Target, a winged helix-turn-helix domain-containing protein, possibly one domain of it: MHALARRDDPITSHQAAEEVEASGRAASQRQICLLEVWKNPGQTAAEIAAATGLERHVPSRRLPELRKARLVKSGPVRRCTVTGNPSMTWLPMRSEEVSA
First parent sequence, an antibody Fv with each chain numbered sequentially: VH: EVQLVESGGGLIQPGGSLRLSCAASGLTISDHHMSWVRQAPGKGLEWVSVIFKQGVAGYADSVKGRFTISRDNSKNTLYLQMNSLRAEDTAVYYCARLFDYRGSWGQGTLVTVSS VL: DIQMTQSPSSLSASVGDRVTITCQASQDVGNYLNWYQQKPGKAPKLLIYDASNLKTGVPSRFSGSGSGTDFTFTISSLQPEDIATYYCQQNQTSEITFGQGTRLEIK

Predicted complex (target, then binder):
């Protein structure tokens, strides 16, 4: 058996760079969503996408992440003006609301 | 005691730049949503900008693209970088907590933009 | 933007009078409505937060009420030190707006 030393596959280096770029995009998208929730509370994810110019389904992924971080909360369900469907609305987490 | 102390105001010509500072004591700037509010002489209060504790910034349309809010957490200081100043930017500038029941305001710093 | 319209723009009253100032929002702000007092040359001072809550250390002659779009600020018995301009302010949205102010004078 020969233990020919193989160099690391260039694909592994490209995968790492792609993951860094994707995490940077997600962080930027979360900031855009958070500001929009504060600017216009009570929108659906699709309405936030329309208002911010984000791709239609991006806020659907980012807003739950912001809720997990306790930066936004879910609001009442109502009909979305973009889709016509009942959808969750999104509200900012205000500092007074986190006190017991 | 919470104190907010603004500085950096003065007389500047149109098109000039200034940076305002708001030094805080008795609170940690990064734990709060912090705002700049201005008041032209003899006029009402006008919101200018906010930086949320998460670091996201928002601006009034009248200053968007010319003003930048920021903070330096190691100095516990809020900033407003003002570029491309116009006569209508003449005002007393306050730093304030507008989303907090404690309602802290500084005493303000005067910016005068005049030929 | 949510416009805040105060009434009246100015008023004159005697010591001991009950003073009422109103504020109307152009859209529903819930109870996210604050009242400020500003004396000449001074920063605004928060008196009432969230429509009706008296800030600690503010005299009990000051009160606030209302929700949604219509809000009222009251001084139950006007004192000489209450000469000031009063502002309402909504913080429902990040684009904060203030009323135009009400200048209060003593006769």
């Amino acid at each position: 058996m020969h233990a020919l030393a193989r160099r690391d596959d260039p694909i592994t280096s490209h995968q790492a760079a792609e993951e860094v770029e994707a995490s940077g995009r997600a962080a930027s998208q979360r900031q855009i969503c958070l500001l929009e929730v504060w600017k216009n509370p009570g929108q659906t994810a699709a309405e936030i996408a329309a208002a911010t110019g984000l791709e239609r389904h991006v806020p659907s992924r980012r807003l739950p992440e912001l809720r997990k971080a306790r930066l936004v909360k879910s609001g009442p369900v109502r009909r979305c003006t973009v889709t016509g469907n009942p959808s969750m609305t999104w509200l900012p987490m205000r500092s007074e609301e986190v006190s017991a | 005691e919470v104190q907010l102390v603004e500085s950096g105001g003065g007389l500047i010509q149109p098109g000039g730049s200034l940076r305002l500072s708001c030094a805080a004591s008795g609170l940690t700037i990064s734990d709060h949503h912090m705002s700049w509010v201005r008041q032209a002489p003899g006029k009402g209060l006008e919101w200018v900008s906010v930086i949320f504790k998460q670091g996201v910034a928002g601006y009034a349309d009248s200053v968007k693209g010319r003003f930048t809010i920021s903070r330096d957490n190691s100095k516990n200081t809020l900033y407003l970088q003002m570029n491309s100043l116009r006569a209508e930017d003449t005002a007393v500038y306050y730093c304030a907590r507008l989303f907090d029941y404690r309602g802290s305001w500084g005493q303000g710093t005067l910016v005068t933009v005049s030929s | 933007d949510i416009q805040m319209t105060q009434s009246p723009s100015s008023l004159s009253a005697s010591v001991g009078d009950r003073v009422t100032i109103t504020c109307q929002a152009s859209q529903d702000v819930g109870n996210y409505l604050n009242w400020y007092q500003q004396k000449p040359g001074k920063a605004p001072k928060l008196l009432i937060y969230d429509a009706s809550n008296l800030k600690t250390g503010v005299p009990s002659r000051f009160s606030g009420s209302g929700s949604g779009t219509d809000f009222t600020f009251t001084i139950s018995s006007l004192q000489p030190e209450d000469i000031a301009t009063y502002y309402c302010q909504q913080n429902q949205t990040s684009e904060i707006t203030f009323g135009q102010g009400t200048r209060l004078e003593i006769k």

Everything said here about structure and binding is computed from predicted structures; none of it has been measured.

## Candidate 1: light-chain Asn91→His + Ser94→Tyr

In the light-chain Asn91→His + Ser94→Tyr variant, predicted recognition of the target is poorer. Both residues sit in the third light-chain loop. In the parent sequence, Asn91 hydrogen-bonds to target Arg94 through its backbone and again through its side chain, while Ser94 lies against target Trp38 and shares a backbone-to-backbone hydrogen bond with it. His91 keeps only the backbone bond. Tyr94 covers more of the target, reaching Leu35, Trp38 and Lys39, but the bond to Trp38 is gone. The likely reason is that added contact area does not repay the lost hydrogen bonds. The two replacements come together, so neither can be blamed alone, and the parent sequence stays.

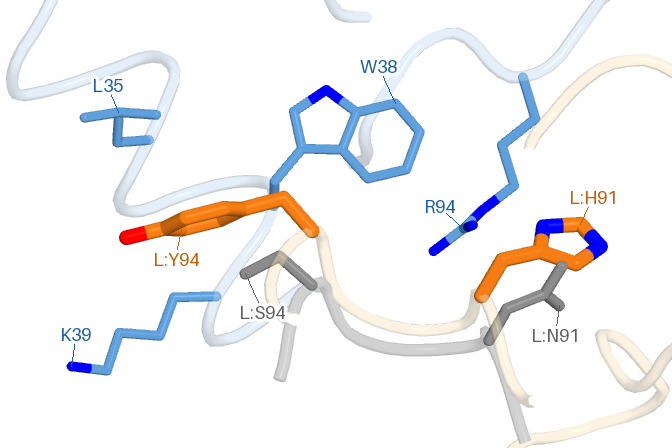
Light-chain Asn91→His and Ser94→Tyr beside target Leu35, Trp38, Lys39 and Arg94, with old side chains gray, new ones orange and target residues blue. Only one of the repeated predictions is pictured each time, with dashes for its possible hydrogen bonds; the discussion ignores those that don't recur across predictions.

## Candidate 2: heavy-chain Gly58→Ser

According to the prediction, heavy-chain Gly58→Ser makes the binder much worse at holding the target. Gly58 is in the second heavy-chain loop and has only a marginal contact with target Leu35. With serine there, the modelled complex loses any dependable arrangement, so no new contacts can be read. Glycine has no side chain, and one inference is that even a small one is unwelcome here; the slight original contact does not explain so large a drop. The parent sequence is unchanged.

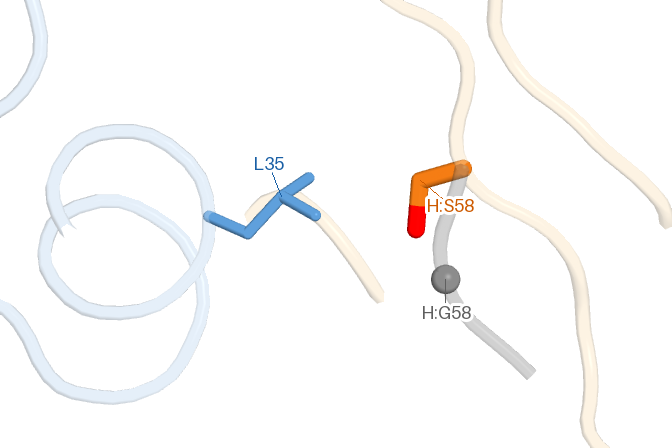
Heavy-chain Gly58→Ser beside target Leu35.

## Candidate 3: light-chain Tyr32→Ile + Ser94→Gly

The interaction between the target and the light-chain Tyr32→Ile + Ser94→Gly variant suffers badly in the prediction. Tyr32, in the first light-chain loop, rests on target Arg94 and hydrogen-bonds to target Glu97. Ser94 contributes its contact and backbone bond at target Trp38. After the change, neither Ile32 nor Gly94 can be placed reliably against the target. Isoleucine cannot replace tyrosine's hydroxyl or its aromatic ring, which probably matters beside a charged arginine and glutamate. Still, the pair is tested only as a pair, and its separate effects are unknown. The parent sequence stays.

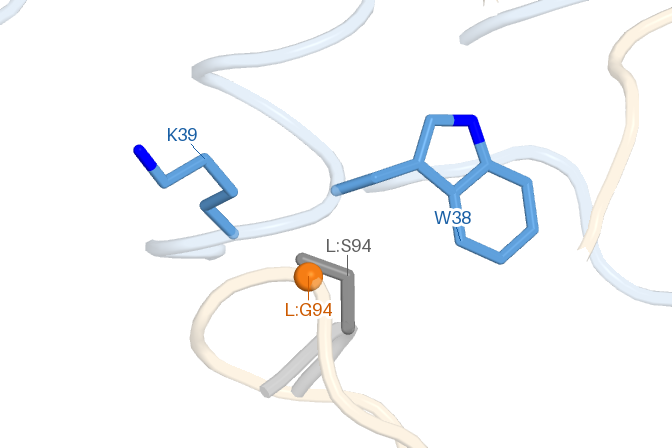
Light-chain Ser94→Gly beside target Trp38 and Lys39.

## Candidate 4: heavy-chain Val56→His + Gly58→Pro

Under heavy-chain Val56→His + Gly58→Pro, the predicted affinity of this binder moves sharply downward. Both positions are in the second heavy-chain loop. Val56 lies on target Gln31 and Leu35, and Gly58 only grazes Leu35. The prediction offers no trustworthy placement for His56 or Pro58. Histidine is more polar than valine, a doubtful partner for Leu35, while proline puts a rigid ring where there was no side chain. Gly58→Ser alone also does great harm, so position 58 is a plausible source of the trouble, but this pair does not prove it. The parent sequence is kept.

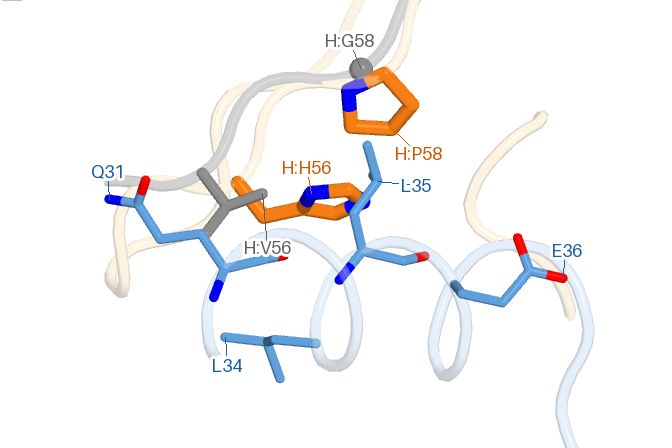
Heavy-chain Val56→His and Gly58→Pro, laid onto the earlier design's pose, beside target Gln31, Leu34, Leu35 and Glu36.

## Candidate 5: heavy-chain Gln54→Tyr + light-chain Ser94→Lys

Note re heavy-chain Gln54→Tyr + light-chain Ser94→Lys: it is predicted to weaken affinity for the target greatly. Gln54, in the second heavy-chain loop, lies over target Leu34 and Leu71. Ser94, on the other chain, supports target Trp38. Neither Tyr54 nor Lys94 gets a dependable position in the model. Lysine brings a positive charge close to target Lys39, and like charges repel, so this is a reasonable suspect. Tyrosine's greater bulk may also contribute; the two effects cannot be separated. The parent sequence carries on unaltered.

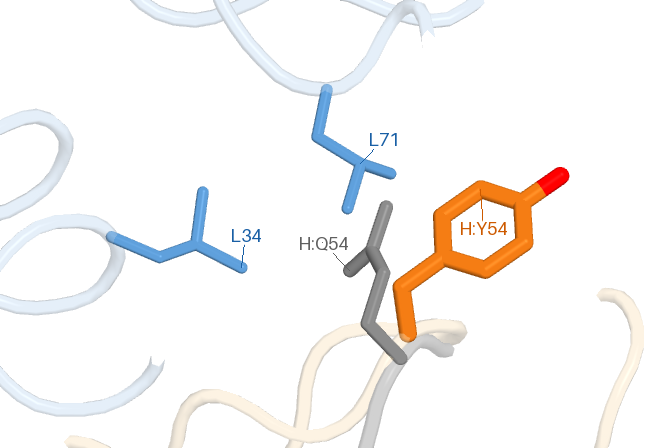
Heavy-chain Gln54→Tyr, laid onto the earlier design's pose, beside target Leu34 and Leu71.

## Candidate 6: heavy-chain Phe52→Glu

In the heavy-chain Phe52→Glu variant, predicted recognition of the target is far poorer. Phe52 belongs to the second heavy-chain loop, where its aromatic ring rests on target Trp38. Once glutamate takes its place, the prediction no longer commits to a binding arrangement. The probable reason is simple: a negatively charged side chain is a poor substitute for a nonpolar one against tryptophan, with Leu34 and Leu35 nearby. This is a single replacement, so the predicted loss belongs to position 52. The parent sequence keeps Phe52.

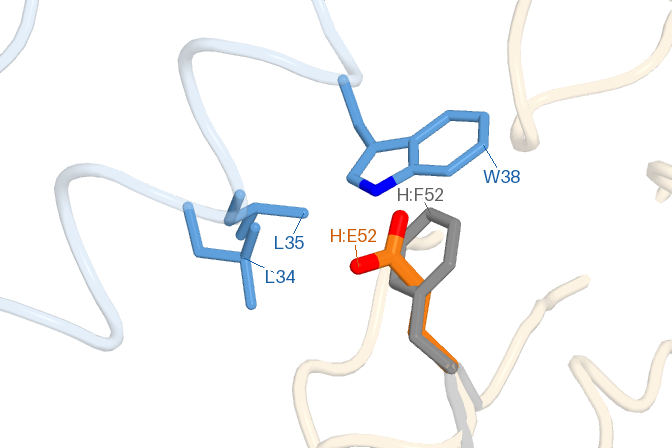
Heavy-chain Phe52→Glu, laid onto the earlier design's pose, beside target Leu34, Leu35 and Trp38.

## Candidate 7: heavy-chain Val56→Pro + Tyr101→Arg

According to the prediction, heavy-chain Val56→Pro + Tyr101→Arg makes the binder better at holding the target. Val56 touches target Gln31 and Leu35; Pro56 keeps Gln31 but gives up Leu35, which Phe52 now covers in addition to Trp38. In the third heavy-chain loop, Tyr101 has a faint contact with target Glu96, and Arg101 makes a fuller one. Opposite charges on arginine and glutamate offer a likely reason for the gain, although the proline may share in it. Both replacements are carried forward into the new parent sequence.

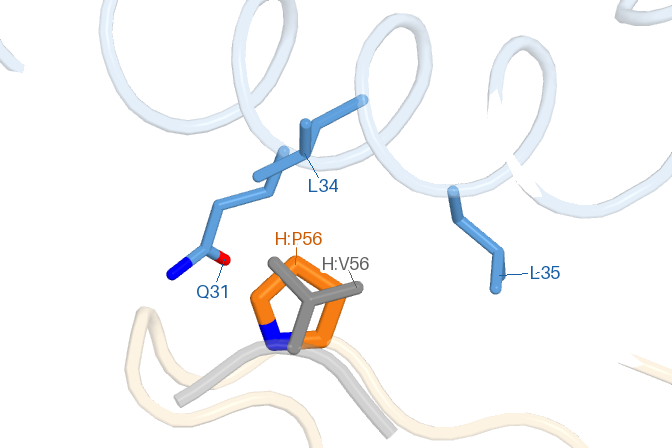
Heavy-chain Val56→Pro beside target Gln31, Leu34 and Leu35.

## Candidate 8: light-chain Gln92→Tyr

The interaction between the target and the light-chain Gln92→Tyr variant benefits, according to the prediction. Gln92, in the third light-chain loop, makes only slight contacts with target Trp38, Pro41 and Arg94. Tyr92 lies firmly against Pro41, and its backbone hydrogen-bonds to Arg94. Neighboring Asn91 loses its side-chain bond to Arg94 but retains the backbone one. Tyrosine's larger aromatic surface probably suits proline better than glutamine does, enough to outweigh the bond lost next door. Tyr92 joins the parent sequence.

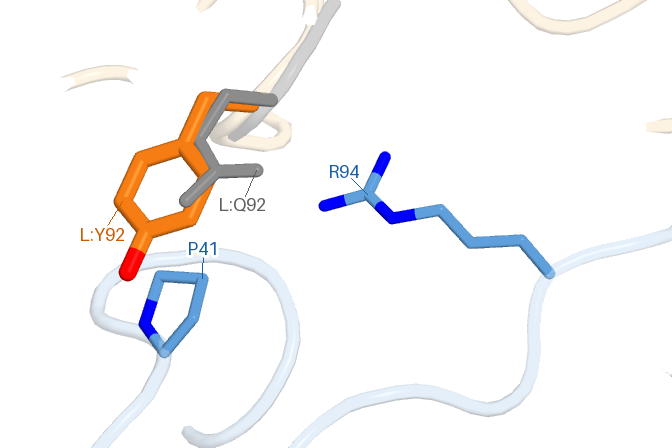
Light-chain Gln92→Tyr beside target Pro41 and Arg94.

## Candidate 9: light-chain Tyr32→Asn + Thr93→Trp

Under light-chain Tyr32→Asn + Thr93→Trp, the predicted affinity of this binder moves steeply downward. In the current parent sequence, Tyr32 still rests on target Arg94, though its earlier bond to Glu97 is no longer present. Thr93, in the third light-chain loop, has minor contacts with target Trp38, Lys39 and Pro41. The modelled interface becomes too uncertain to assign contacts to Asn32 or Trp93. Asparagine lacks the aromatic ring, and tryptophan is far bulkier than threonine; either could be at fault. The parent sequence stays.

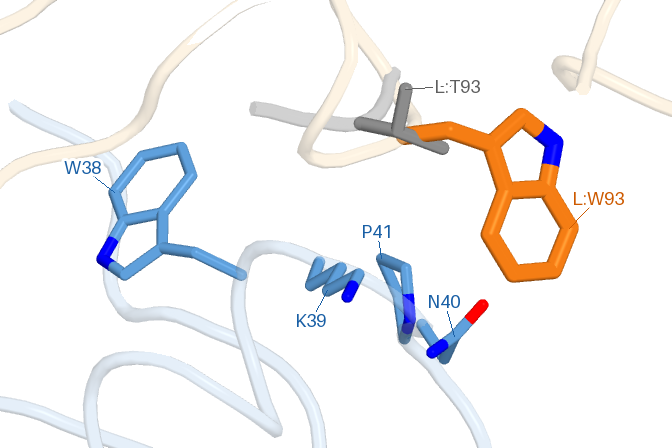
Light-chain Thr93→Trp, laid onto the earlier design's pose, beside target Trp38, Lys39, Asn40 and Pro41.

## Candidate 10: heavy-chain Phe99→Tyr + light-chain Ser52→Thr

Note re heavy-chain Phe99→Tyr + light-chain Ser52→Thr: it is predicted to leave affinity for the target about as it is. Phe99, in the third heavy-chain loop, lies against target Trp38, and Tyr99 does the same. Light-chain residue 52, in the second loop, has no lasting contact with the target either before or after. The preserved aromatic ring at position 99 probably accounts for the steady result. With no gain to carry forward, the parent sequence retains Phe99 and Ser52.

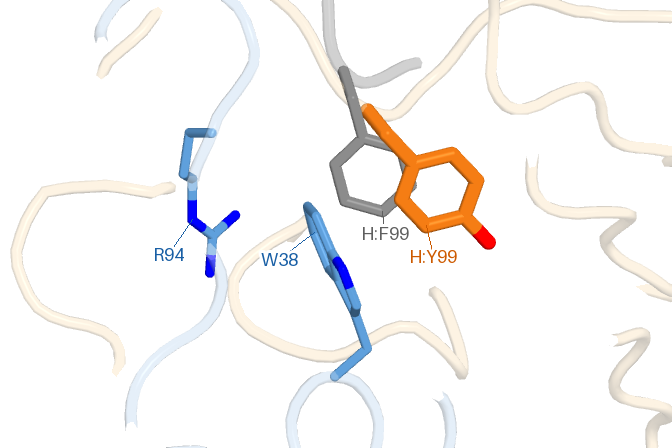
Heavy-chain Phe99→Tyr beside target Trp38 and Arg94.

## Candidate 11: light-chain Ser94→Val

In the light-chain Ser94→Val variant, predicted recognition of the target is poorer. Ser94 touches target Trp38 and shares the backbone-to-backbone hydrogen bond with it. Val94 keeps both features and adds contact with target Lys39, so the listed contacts do not explain the decline. Valine's loss of serine's polar hydroxyl may matter, but that is only a guess. Because nothing else changes, this candidate does isolate a predicted cost of valine at position 94. The parent sequence keeps serine.

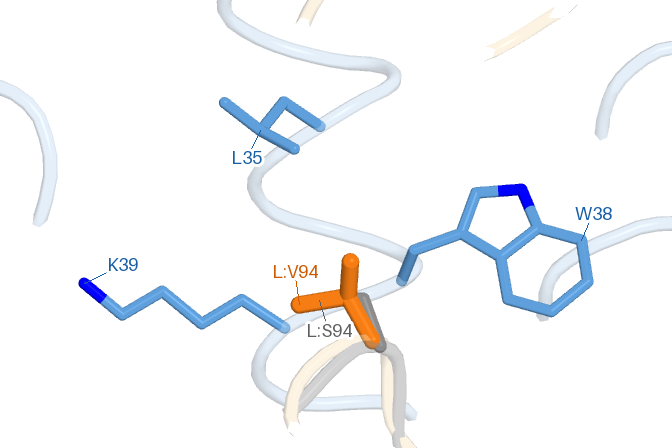
Light-chain Ser94→Val beside target Leu35, Trp38 and Lys39.

## Candidate 12: heavy-chain Phe52→Leu + Lys53→Ala

According to the prediction, heavy-chain Phe52→Leu + Lys53→Ala makes the binder better at holding the target. Phe52 covers target Leu35 and Trp38; Leu52 covers both and also reaches Leu34. Nearby, Pro56 regains contact with Leu35. Residue 53 has no steady target contact as lysine or as alanine. A nonpolar leucine suits this nonpolar patch, which is the likeliest reason for the gain, but removing lysine's charge could also play a part. Both replacements enter the parent sequence.

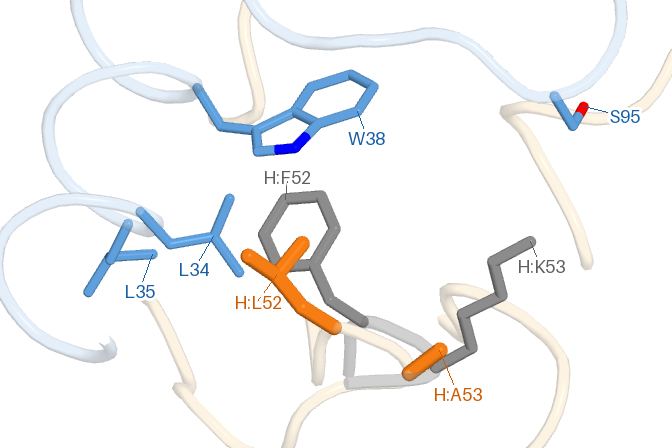
Heavy-chain Phe52→Leu and Lys53→Ala beside target Leu34, Leu35, Trp38 and Ser95.

## Candidate 13: light-chain Asn91→Arg

The interaction between the target and the light-chain Asn91→Arg variant is essentially unaffected in the prediction. Asn91 holds target Arg94 through a backbone hydrogen bond, and Arg91 preserves it. The new side chain forms a salt bridge with target Glu96 but also brings its positive charge near that of Arg94. Attraction and repulsion may roughly cancel. The parent sequence keeps asparagine.

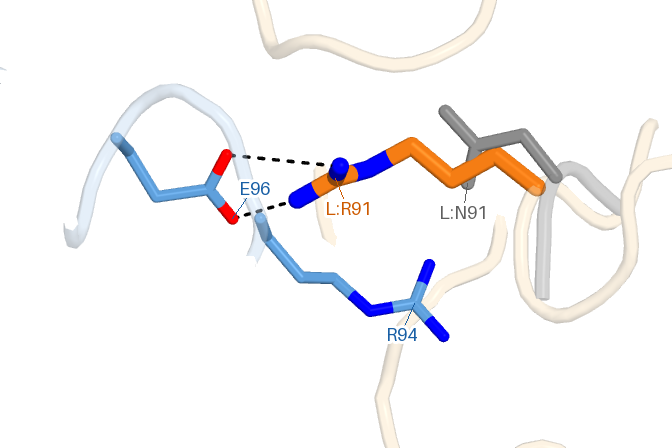
Light-chain Asn91→Arg beside target Arg94 and Glu96.

## Candidate 14: light-chain Val29→Ile

Under light-chain Val29→Ile, the predicted affinity of this binder hardly moves. Residue 29 is in the first light-chain loop and makes no steady contact with the target as valine or as isoleucine. Exchanging one nonpolar side chain for a slightly larger one, away from the interface, would be expected to change little. Val29 remains in the parent sequence.

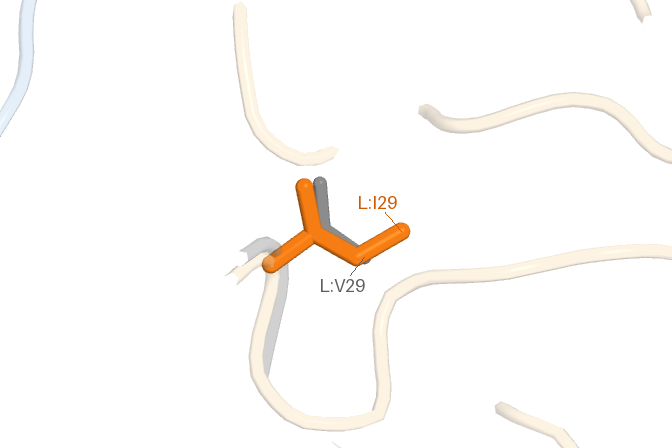
Light-chain Val29→Ile, with no target residue close enough to be drawn.

## Candidate 15: heavy-chain Phe99→Gly + light-chain Glu95→Arg

Note re heavy-chain Phe99→Gly + light-chain Glu95→Arg: it is predicted to weaken affinity for the target severely. Phe99 covers target Trp38, whereas Gly99 has no steady target contact. Glu95, in the third light-chain loop, touches target Lys39 and forms a salt bridge with it. Arg95 still touches Lys39, but the salt bridge is gone and two positive charges now meet. Losing an aromatic side chain and reversing a charge are both plausible causes, and their shares cannot be divided. The parent sequence stays as it is.

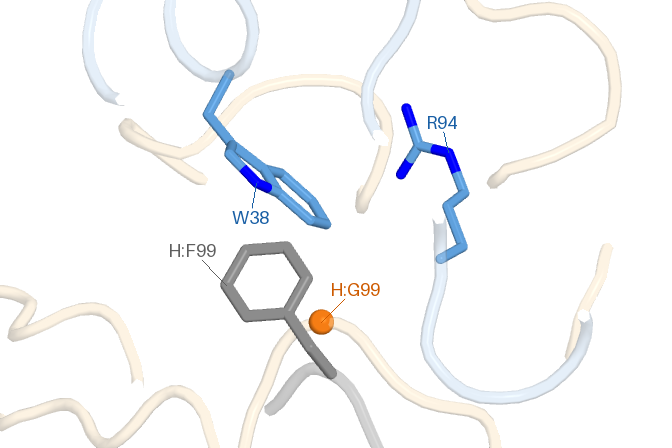
Heavy-chain Phe99→Gly beside target Trp38 and Arg94.

## Overall best

The best design is the parent sequence left by candidate 12. It carries heavy-chain Phe52→Leu, Lys53→Ala, Val56→Pro and Tyr101→Arg, plus light-chain Gln92→Tyr, and is predicted to bind far better than the first parent sequence.

Final design: VH: EVQLVESGGGLIQPGGSLRLSCAASGLTISDHHMSWVRQAPGKGLEWVSVILAQGPAGYADSVKGRFTISRDNSKNTLYLQMNSLRAEDTAVYYCARLFDRRGSWGQGTLVTVSS VL: DIQMTQSPSSLSASVGDRVTITCQASQDVGNYLNWYQQKPGKAPKLLIYDASNLKTGVPSRFSGSGSGTDFTFTISSLQPEDIATYYCQQNYTSEITFGQGTRLEIK

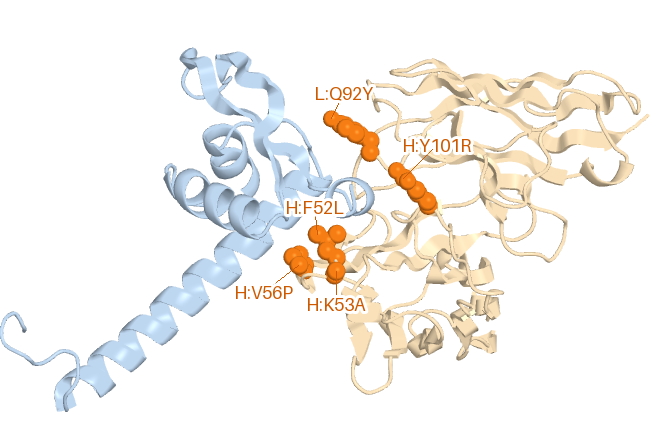
The whole final complex, with the target pale blue, the binder pale orange and the side chains that differ from the start shown as orange spheres.

## What this target wants from a binder

The predictions favor a nonpolar surface around target Leu34, Leu35 and Trp38. Heavy-chain position 52 is central: leucine or phenylalanine fits, and glutamate is to be avoided. Position 99 favors an aromatic side chain, with phenylalanine and tyrosine performing alike; glycine appears only in a failed pair. Proline at position 56 works within an improved pair. Position 58 is best left as glycine, since serine alone is very costly.

Charge matters at the edges. Light-chain Glu95 pairs with target Lys39, and heavy-chain Arg101 faces target Glu96, though neither has been tested alone. Adding positive charge near Lys39 looks risky.

On the light chain, tyrosine at 92 suits Pro41. Tyr32 is worth keeping beside Arg94, though both of its replacements were tested in pairs. Position 91 tolerates arginine, with its backbone bond to Arg94 kept. Serine at 94 is the safest choice: every alternative tried comes out worse, but only valine was tested alone.